Mutating a minibinder against a Glycomyces VapC toxin

The target is a VapC family toxin from a type II toxin-antitoxin system in Glycomyces, and the binder is a 91-residue minibinder.

Target sequence: MFLVDVNILVYAVNADHERHKATLDWLDGQLNGRGKTVGLPWENLVGFMRIMTNPRIFRRPLTSEKAWDQVDRWLDSSGAWVPTPGPGHRNVLERIMRTERPTVKLVPDAHLVALAIEHGLTIASADTGFAGFSEVRWIDPTRTDP

Starting binder: SEEERRAVIRVVRDFSKLVGKPLSVAVSFEPDGIFAEVFGDLSDPDEIKLLAKLLASVGVKEFNIVDNHGNVVFFKIDDSGNIVSIEEDNQ

Predicted starting complex, target first:
Amino acid sequence: MFLVDVNILVYAVNADHERHKATLDWLDGQLNGRGKTVGLPWENLVGFMRIMTNPRIFRRPLTSEKAWDQVDRWLDSSGAWVPTPGPGHRNVLERIMRTERPTVKLVPDAHLVALAIEHGLTIASADTGFAGFSEVRWIDPTRTDP
Amino acid sequence: SEEERRAVIRVVRDFSKLVGKPLSVAVSFEPDGIFAEVFGDLSDPDEIKLLAKLLASVGVKEFNIVDNHGNVVFFKIDDSGNIVSIEEDNQ
Repeated sequence: MFLVDVNILVYAVNADHERHKATLDWLDGQLNGRGKTVGLPWENLVGFMRIMTNPRIFRRPLTSEKAWDQVDRWLDSSGAWVPTPGPGHRNVLERIMRTERPTVKLVPDAHLVALAIEHGLTIASADTGFAGFSEVRWIDPTRTDP
Repeated sequence: SEEERRAVIRVVRDFSKLVGKPLSVAVSFEPDGIFAEVFGDLSDPDEIKLLAKLLASVGVKEFNIVDNHGNVVFFKIDDSGNIVSIEEDNQ
């Protein structure tokens, strides 16, 4: 069961991206599968909308309405759910910050790692920085093996 | 053209292997040039200058570098791959 990072969502929507097809096929397969296998935290959904609507990133960005429509479609999918921090989240995050000691750029990722640990999820991300967190499983679904 | 798209993707893939950082790219074609959206964490000025040279060699006029949090730096490059403008967008 997966917690899906922002880059996976962006690549699945951005038809110009080199890894678009592989990412879309993987994400659709998870969303249309049996059970709630796709964790979509609100931070990552908001991050997706911020990126896709930004005219400094894209020459033809999505409108806010279209970005929301995409989020709404994901959340309507049978495989989707929204993991949220529970009562133990603080203790998990404290352990990660003290034992894994993430660098400044990885500190936001520590929150996502804590969320994944709390809910028993594997992180799906193109960001290899997640390999540095020993307590969580990480996969990159954007890469197609020969 | 598809050939130009493949060339830009190859440049970014080879560069990503060279610097040991996970980078990917989306390619947009406009009447005034080829634009690359480079996704990943790339902040070393010397590495950025090298990437600019390589992208110019395959016809890119503008590129940005976008991290996983929506932070973006936008670059314009001349035909020789020299960076002629830099714009940051704080998100």

The site on the target is largely polar. One loop presents Asp16, His17, Glu18 and Arg19, near the helix carrying Asn7 and Tyr11. Another sets the hydrophobic Ile57 and Phe58 among Arg56, Arg59 and Arg60. The binder meets the first loop with its first helix and first strand, and the second with side chains from across its sheet.

Every structure and every verdict on binding here comes from computation, with nothing measured. Each mutant is built on the best design so far, called the parent, and compared with it.

1. F39M replaces a phenylalanine on the binder's second strand that rests against the target's Tyr11, His17 and Phe58. The mutant is predicted to underperform the parent by a wide margin. No reliable bound arrangement emerges, so there are no new contacts to inspect. A flexible methionine probably cannot stand in for a flat ring among three aromatic neighbors.

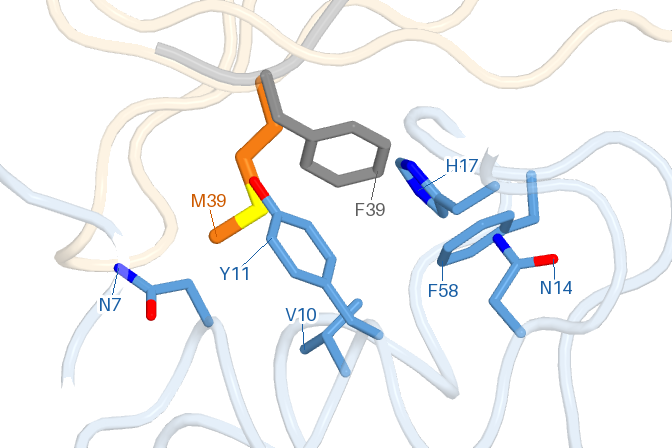
F39M near the target's Tyr11, His17 and Phe58, with the old side chain in gray, the new one in orange and target residues in blue. Here and below, any dashes link polar atoms that lie close in one sampled model; the text follows the consensus of the predictions, so the two can differ.

2. R5M changes an arginine in the binder's first helix that hydrogen bonds to the backbone of the target's Asp16. The mutation is predicted to strongly disfavor binding. The binder can no longer be placed with confidence, perhaps because methionine offers this acidic stretch neither a side-chain hydrogen bond donor nor a positive charge.

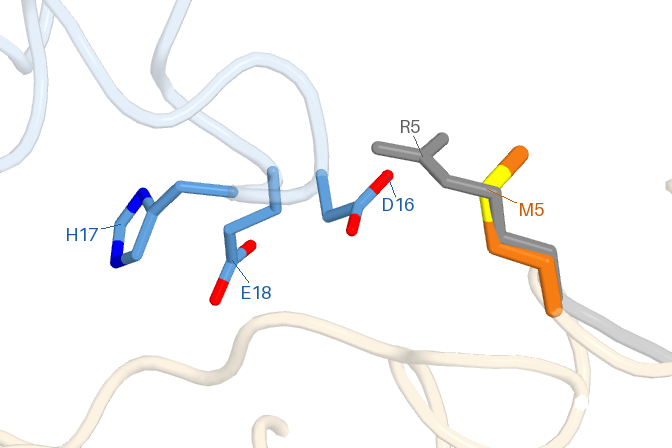
R5M beside the target's Asp16, His17 and Glu18.

3. S24Q lengthens a serine on the binder's first strand that hydrogen bonds to the target's Tyr11 and His17 and touches Glu18. With this mutation, computed binding is far worse. The docking becomes uncertain. Glutamine can also form hydrogen bonds, but it is probably too long for a space that suits a small hydroxyl.

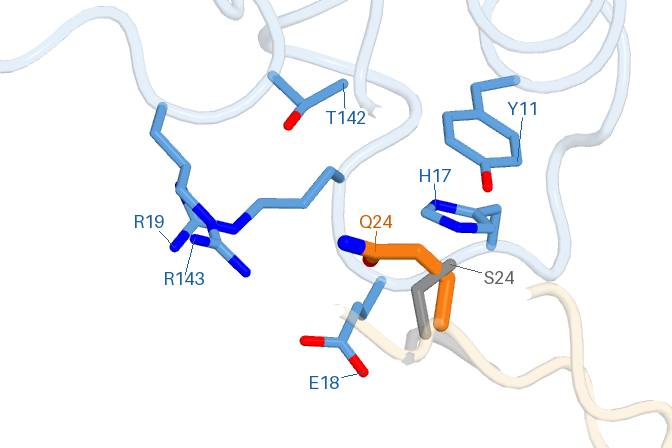
S24Q with the target's Tyr11, His17, Glu18 and Arg19.

4. N68A removes an amide from a binder loop, where it hydrogen bonds to the target's Asp5 and to both the side chain and backbone of Asn7. This variant is expected to be a much weaker binder than the parent. It yields no trustworthy complex, and the likely cause is that a methyl group can replace none of those bonds.

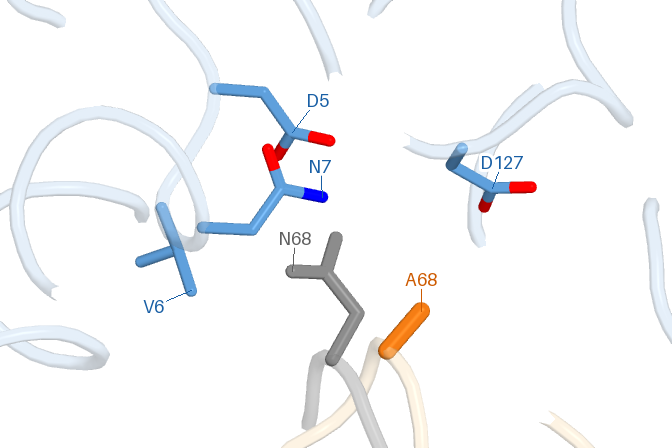
N68A near the target's Asp5, Val6, Asn7 and Asp127.

5. P22D puts an acid in place of a binder loop proline that lies against the target's Thr128. Predicted affinity increases, and the mutant becomes the parent. Asp22 keeps the Thr128 contact and forms a salt bridge with the target's Arg19, which the binder's Ser24 now touches too. Giving Arg19 a polar partner seems to outweigh the like charge of the target's nearby Asp140.

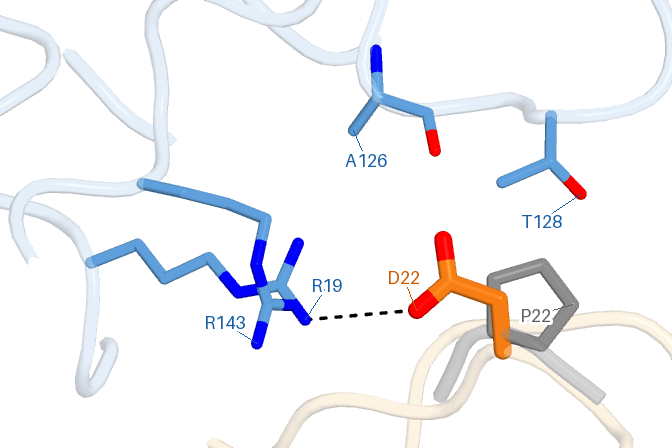
P22D among the target's Arg19, Ala126, Thr128 and Arg143.

6. A26R enlarges an alanine on the binder's first strand that sits against the target's Asp16 and His17. The prediction is a severe impairment, with no dependable binding geometry. In the starting design, the flanking Val25 and Val27 pair backbone to backbone with the target's Glu18 and Asp16. That close approach probably leaves no room for arginine, however attractive the nearby acids.

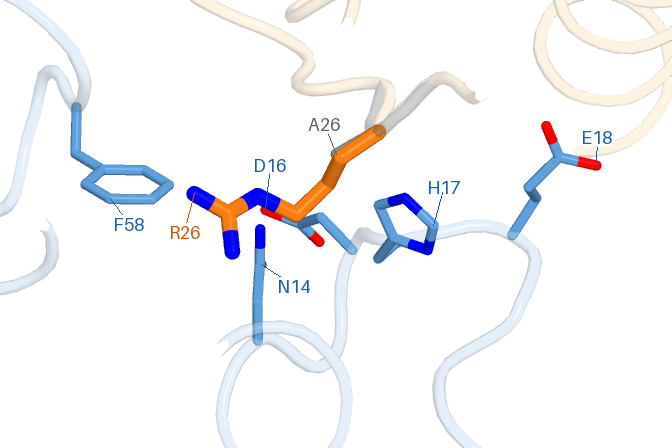
A26R laid onto the earlier design's pose, with the target's Asn14, Asp16, His17, Glu18 and Phe58.

7. E37Q+N68E alters the binder's Glu37, which grazes the target's Ile57 and Phe58 from the second strand, and Asn68, the partner of the target's Asp5 and Asn7. The pair is predicted to underperform the parent. Gln37 hydrogen bonds to the Ile57 backbone and contacts Phe58, but Glu68 loses the asparagine's bonds and lies near the target's Asp109 and Asp127. Given N68A, position 68 is the likelier culprit, though neither mutation is tested alone.

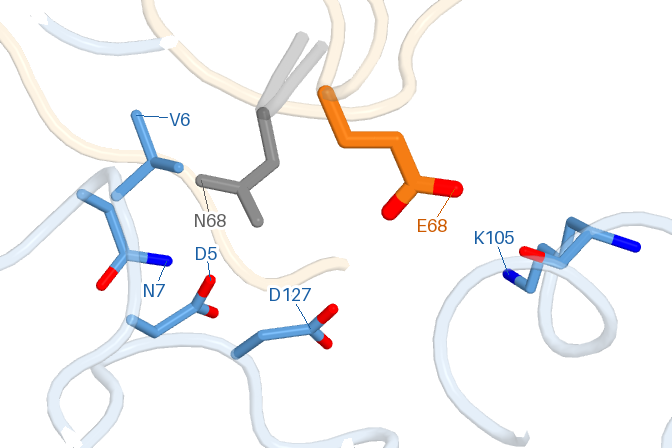
N68E with the target's Asp5, Asn7, Lys105 and Asp127.

8. G70A adds a methyl group on the binder's fourth strand, where glycine only brushes the target's Arg50, Ile51, Asn54 and Ile57. In the model, the change disfavors binding. Ala70 gains packing against Ile51, so the contacts do not explain the loss. The binder's backbone may need glycine's conformational freedom here.

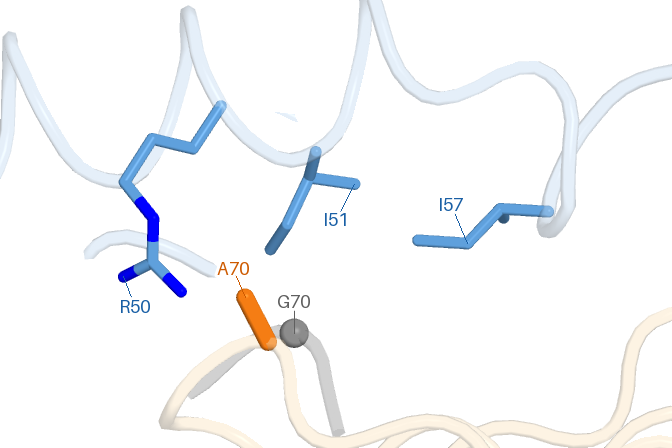
G70A beside the target's Arg50, Ile51 and Ile57.

9. L23W+F35Y changes a binder loop leucine in marginal contact with the target's Glu18 and Arg19, and a second-strand phenylalanine lying against the target's Arg59. With both in place, predicted binding is worse. Trp23 gains nothing, while Tyr35 keeps the Arg59 contact. Elsewhere, Arg59 trades a salt bridge with the binder's Glu62 for one with Glu30, the binder's Asp22 leaves the target's Thr128, and the binder's Lys21 approaches the target's Lys105. The added bulk may unsettle its neighbors, but the blame cannot be divided.

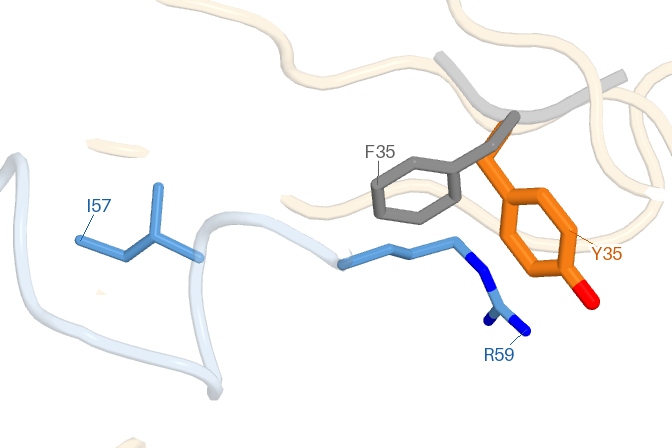
F35Y next to the target's Ile57 and Arg59.

10. R5Q shortens and neutralizes the binder's Arg5, which in this parent only skims the target's Asp16, His17 and Glu18. The variant is modelled as a weaker binder than the parent. Gln5 retains just a faint contact with Asp16. As with methionine, the loss of positive charge near two acids is a plausible cause.

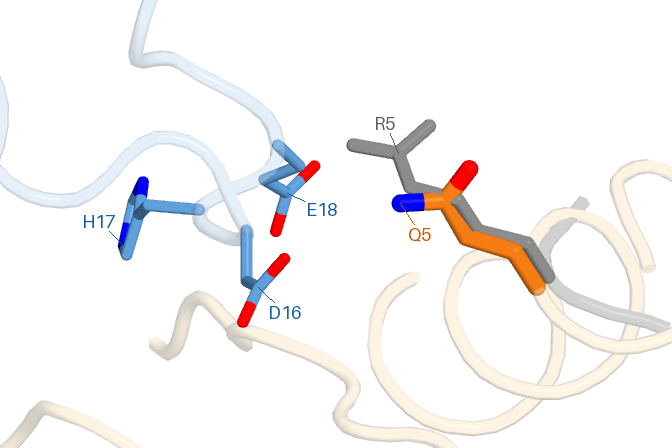
R5Q with the target's Asp16, His17 and Glu18.

11. E37N turns the binder's Glu37, at the fringe of the target's Ile57 and Phe58, into a shorter, neutral amide. Computed affinity increases sharply, and E37N joins P22D in the parent. Asn37 hydrogen bonds to the Ile57 backbone and takes over the Phe58 contact from the binder's Phe39, while the binder's Arg5 gains a salt bridge to the target's Asp16. An amide can donate a hydrogen bond where a carboxylate cannot, which probably helps. Gln37 reaches the same backbone in mutant 7, where N68E may mask a benefit.

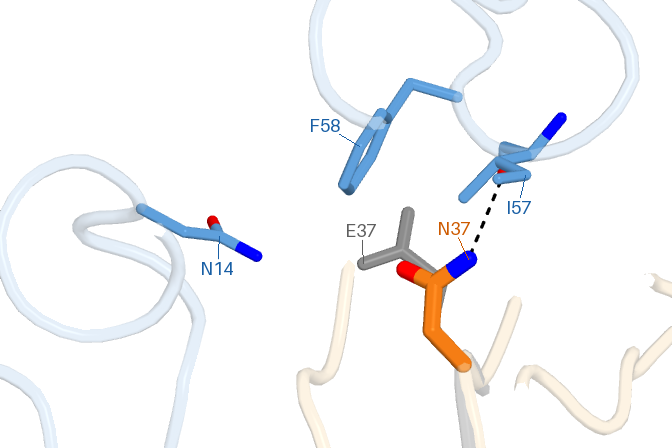
E37N near the target's Asn14, Ile57 and Phe58.

12. F74Q+E87K changes two binder residues around the target's Arg56: Phe74 on the fourth strand hardly reaches it, and Glu87 on the fifth forms a salt bridge with it. The prediction is an improvement, and both mutations are carried forward. Gln74 lies against Arg56 and hydrogen bonds to its backbone, whereas Lys87 brings a like charge close. The binder's Asn37 also shifts its packing from the target's Phe58 to Ile57. The new bond may outweigh the lost salt bridge, but only the pair can take credit.

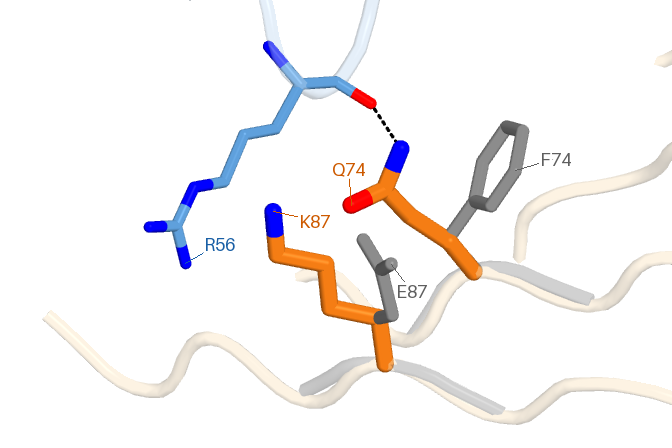
F74Q+E87K around the target's Arg56.

13. R13Y+N37S replaces the binder's Arg13, salt-bridged from the first helix to the target's Glu18, and Asn37, which bonds to and rests on the target's Ile57. The mutant is predicted to fall far short of the parent. Tyr13 finds no stable contact, and Ser37 keeps the backbone hydrogen bond without the packing. The salt bridge from the binder's Glu30 to the target's Arg60 also disappears. Either mutation could be responsible, or both.

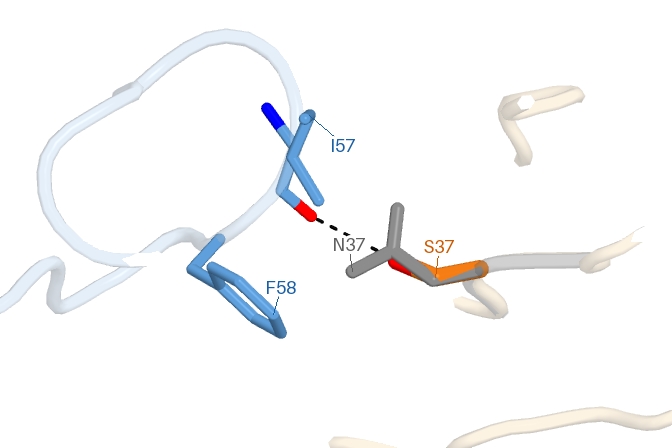
N37S beside the target's Ile57 and Phe58.

14. D22N+E30Q neutralizes two binder acids. In this parent, Asp22 touches the target's Thr128 and pairs with Arg143, while Glu30, on the first strand, touches the target's Arg59 and pairs with Arg60. The predicted influence on binding is roughly neutral, so the parent stays. Both salt bridges go, but the packing survives, and Asn22 hydrogen bonds to the target's Arg19 and the backbone of Ala126. The binder's Glu88 backbone also bonds to the target's Arg56. These new bonds may compensate for the missing charges.

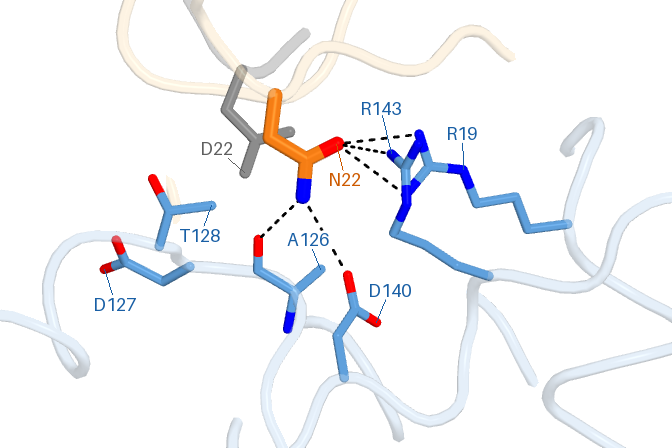
D22N among the target's Arg19, Ala126, Thr128 and Arg143.

15. D89P removes an aspartate on the binder's fifth strand that lies against the target's Arg56 and forms a salt bridge with it. Modelled binding is essentially unaffected, and the mutation is not kept. Pro89 makes only glancing contact with Arg56, suggesting that this salt bridge near the binder's end contributes little.

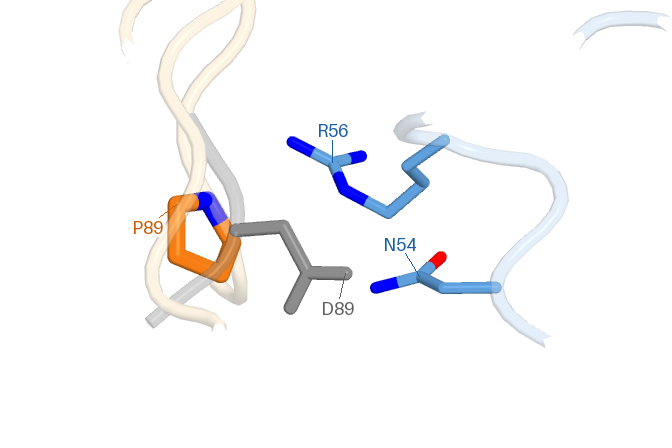
D89P near the target's Asn54 and Arg56.

16. Q91T changes the binder's C-terminal residue, which has no persistent target contact in this parent. The variant is predicted to bind about as well as the parent, which is retained. Thr91 finds no lasting partner either, as might be expected of a loose chain end.

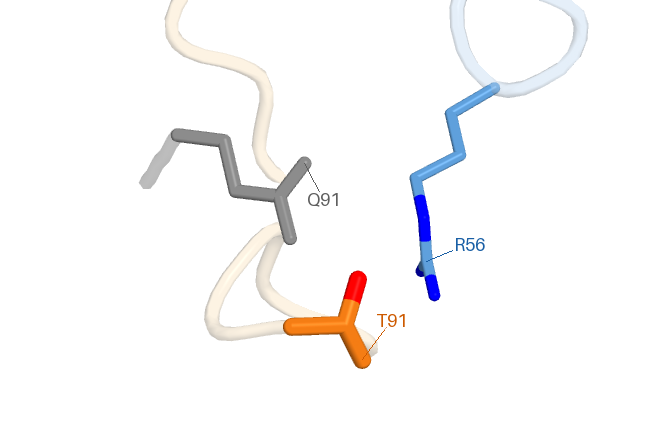
Q91T and the target's Arg56, with the old binder laid onto the new pose.

17. R13P+F39H replaces the binder's Arg13, paired with the target's Glu18, and Phe39, seated against the target's Tyr11 and His17. Predicted affinity decreases steeply. His39 keeps both ring contacts, but Pro13 scarcely reaches Glu18. The binder's Val25 gains packing on Glu18 while Ile9 loses it, and its Arg5 and Asn64 lose their bonds to the target backbone at Asp16 and Ile57. Proline may distort the first helix, although the more polar ring at position 39 could also cost something.

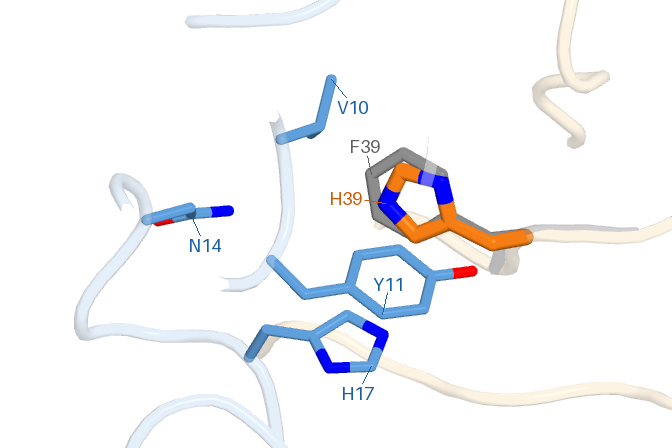
F39H with the target's Val10, Tyr11, Asn14 and His17.

18. R5Y+I9H puts two rings on the binder's first helix, where Arg5 bonds to the backbone of the target's Asp16 and Ile9 leans on the target's Glu18. A large impairment is predicted. His9 still contacts Glu18, but Tyr5 loses the hydrogen bond and only grazes Asp16. That fits the other losses of arginine at position 5, though His9 may share the blame.

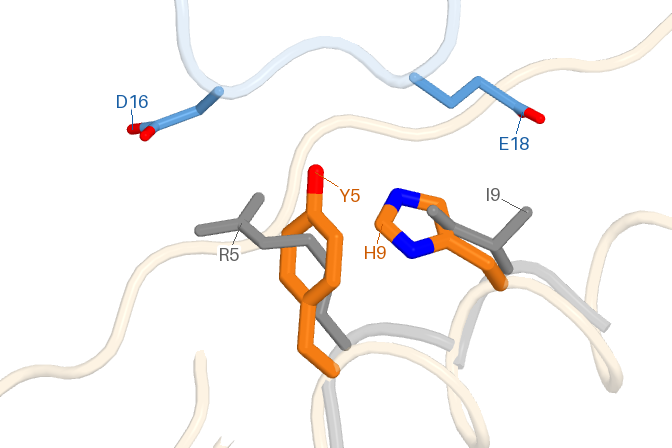
R5Y+I9H beside the target's Asp16 and Glu18.

The best design overall is mutant 12, which carries P22D+E37N+F74Q+E87K. It is predicted to bind far better than the starting design, and its interface is modelled with confidence.

Final binder: SEEERRAVIRVVRDFSKLVGKDLSVAVSFEPDGIFANVFGDLSDPDEIKLLAKLLASVGVKEFNIVDNHGNVVQFKIDDSGNIVSIKEDNQ

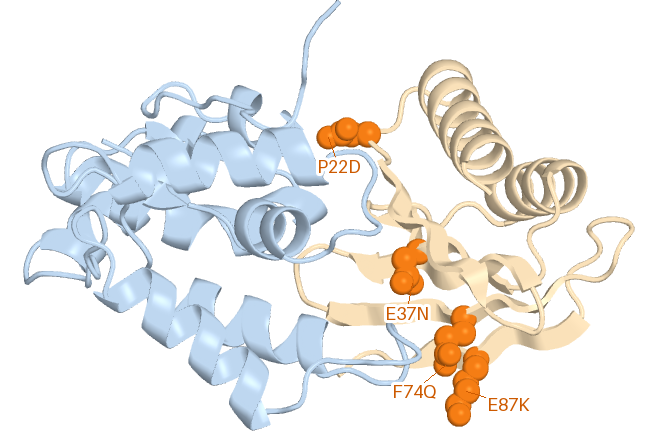
The whole final complex, with the target in pale blue, the binder in pale orange and the side chains that differ from the start as orange spheres.

Around the target's Asp16 to Glu18 segment, the predictions favor a close fit backed by positive charge. The binder's Val25 and Val27 pair with the target backbone, small Ser24 and Ala26 appear to allow that approach, and Phe39 supplies a ring against the target's Tyr11 and His17. On the binder's helix, arginine is preferred at position 5 and probably at 13, although the evidence there comes only from double mutants.

Elsewhere, the predictions favor neutral amides that reach the target's backbone: binder Asn68 at target Asn7, Asn37 at Ile57 and, tested only together with Lys87, Gln74 at Arg56. Binder position 22 suits a small polar residue, either aspartate or apparently asparagine, facing the target's Arg19 and Arg143.

The changes to avoid, by these predictions, are larger side chains at binder positions 24, 26 and 70, methionine at 39, loss of the amide at 68 and removal of the helix arginines at 5 and 13. Positions 89 and 91 look tolerant, and the salt bridges from positions 30, 87 and 89 can each be lost in at least one mutant without a net predicted cost. Even beside the target's arginine-rich loop, a well-placed hydrogen bond seems to matter more than an opposite charge.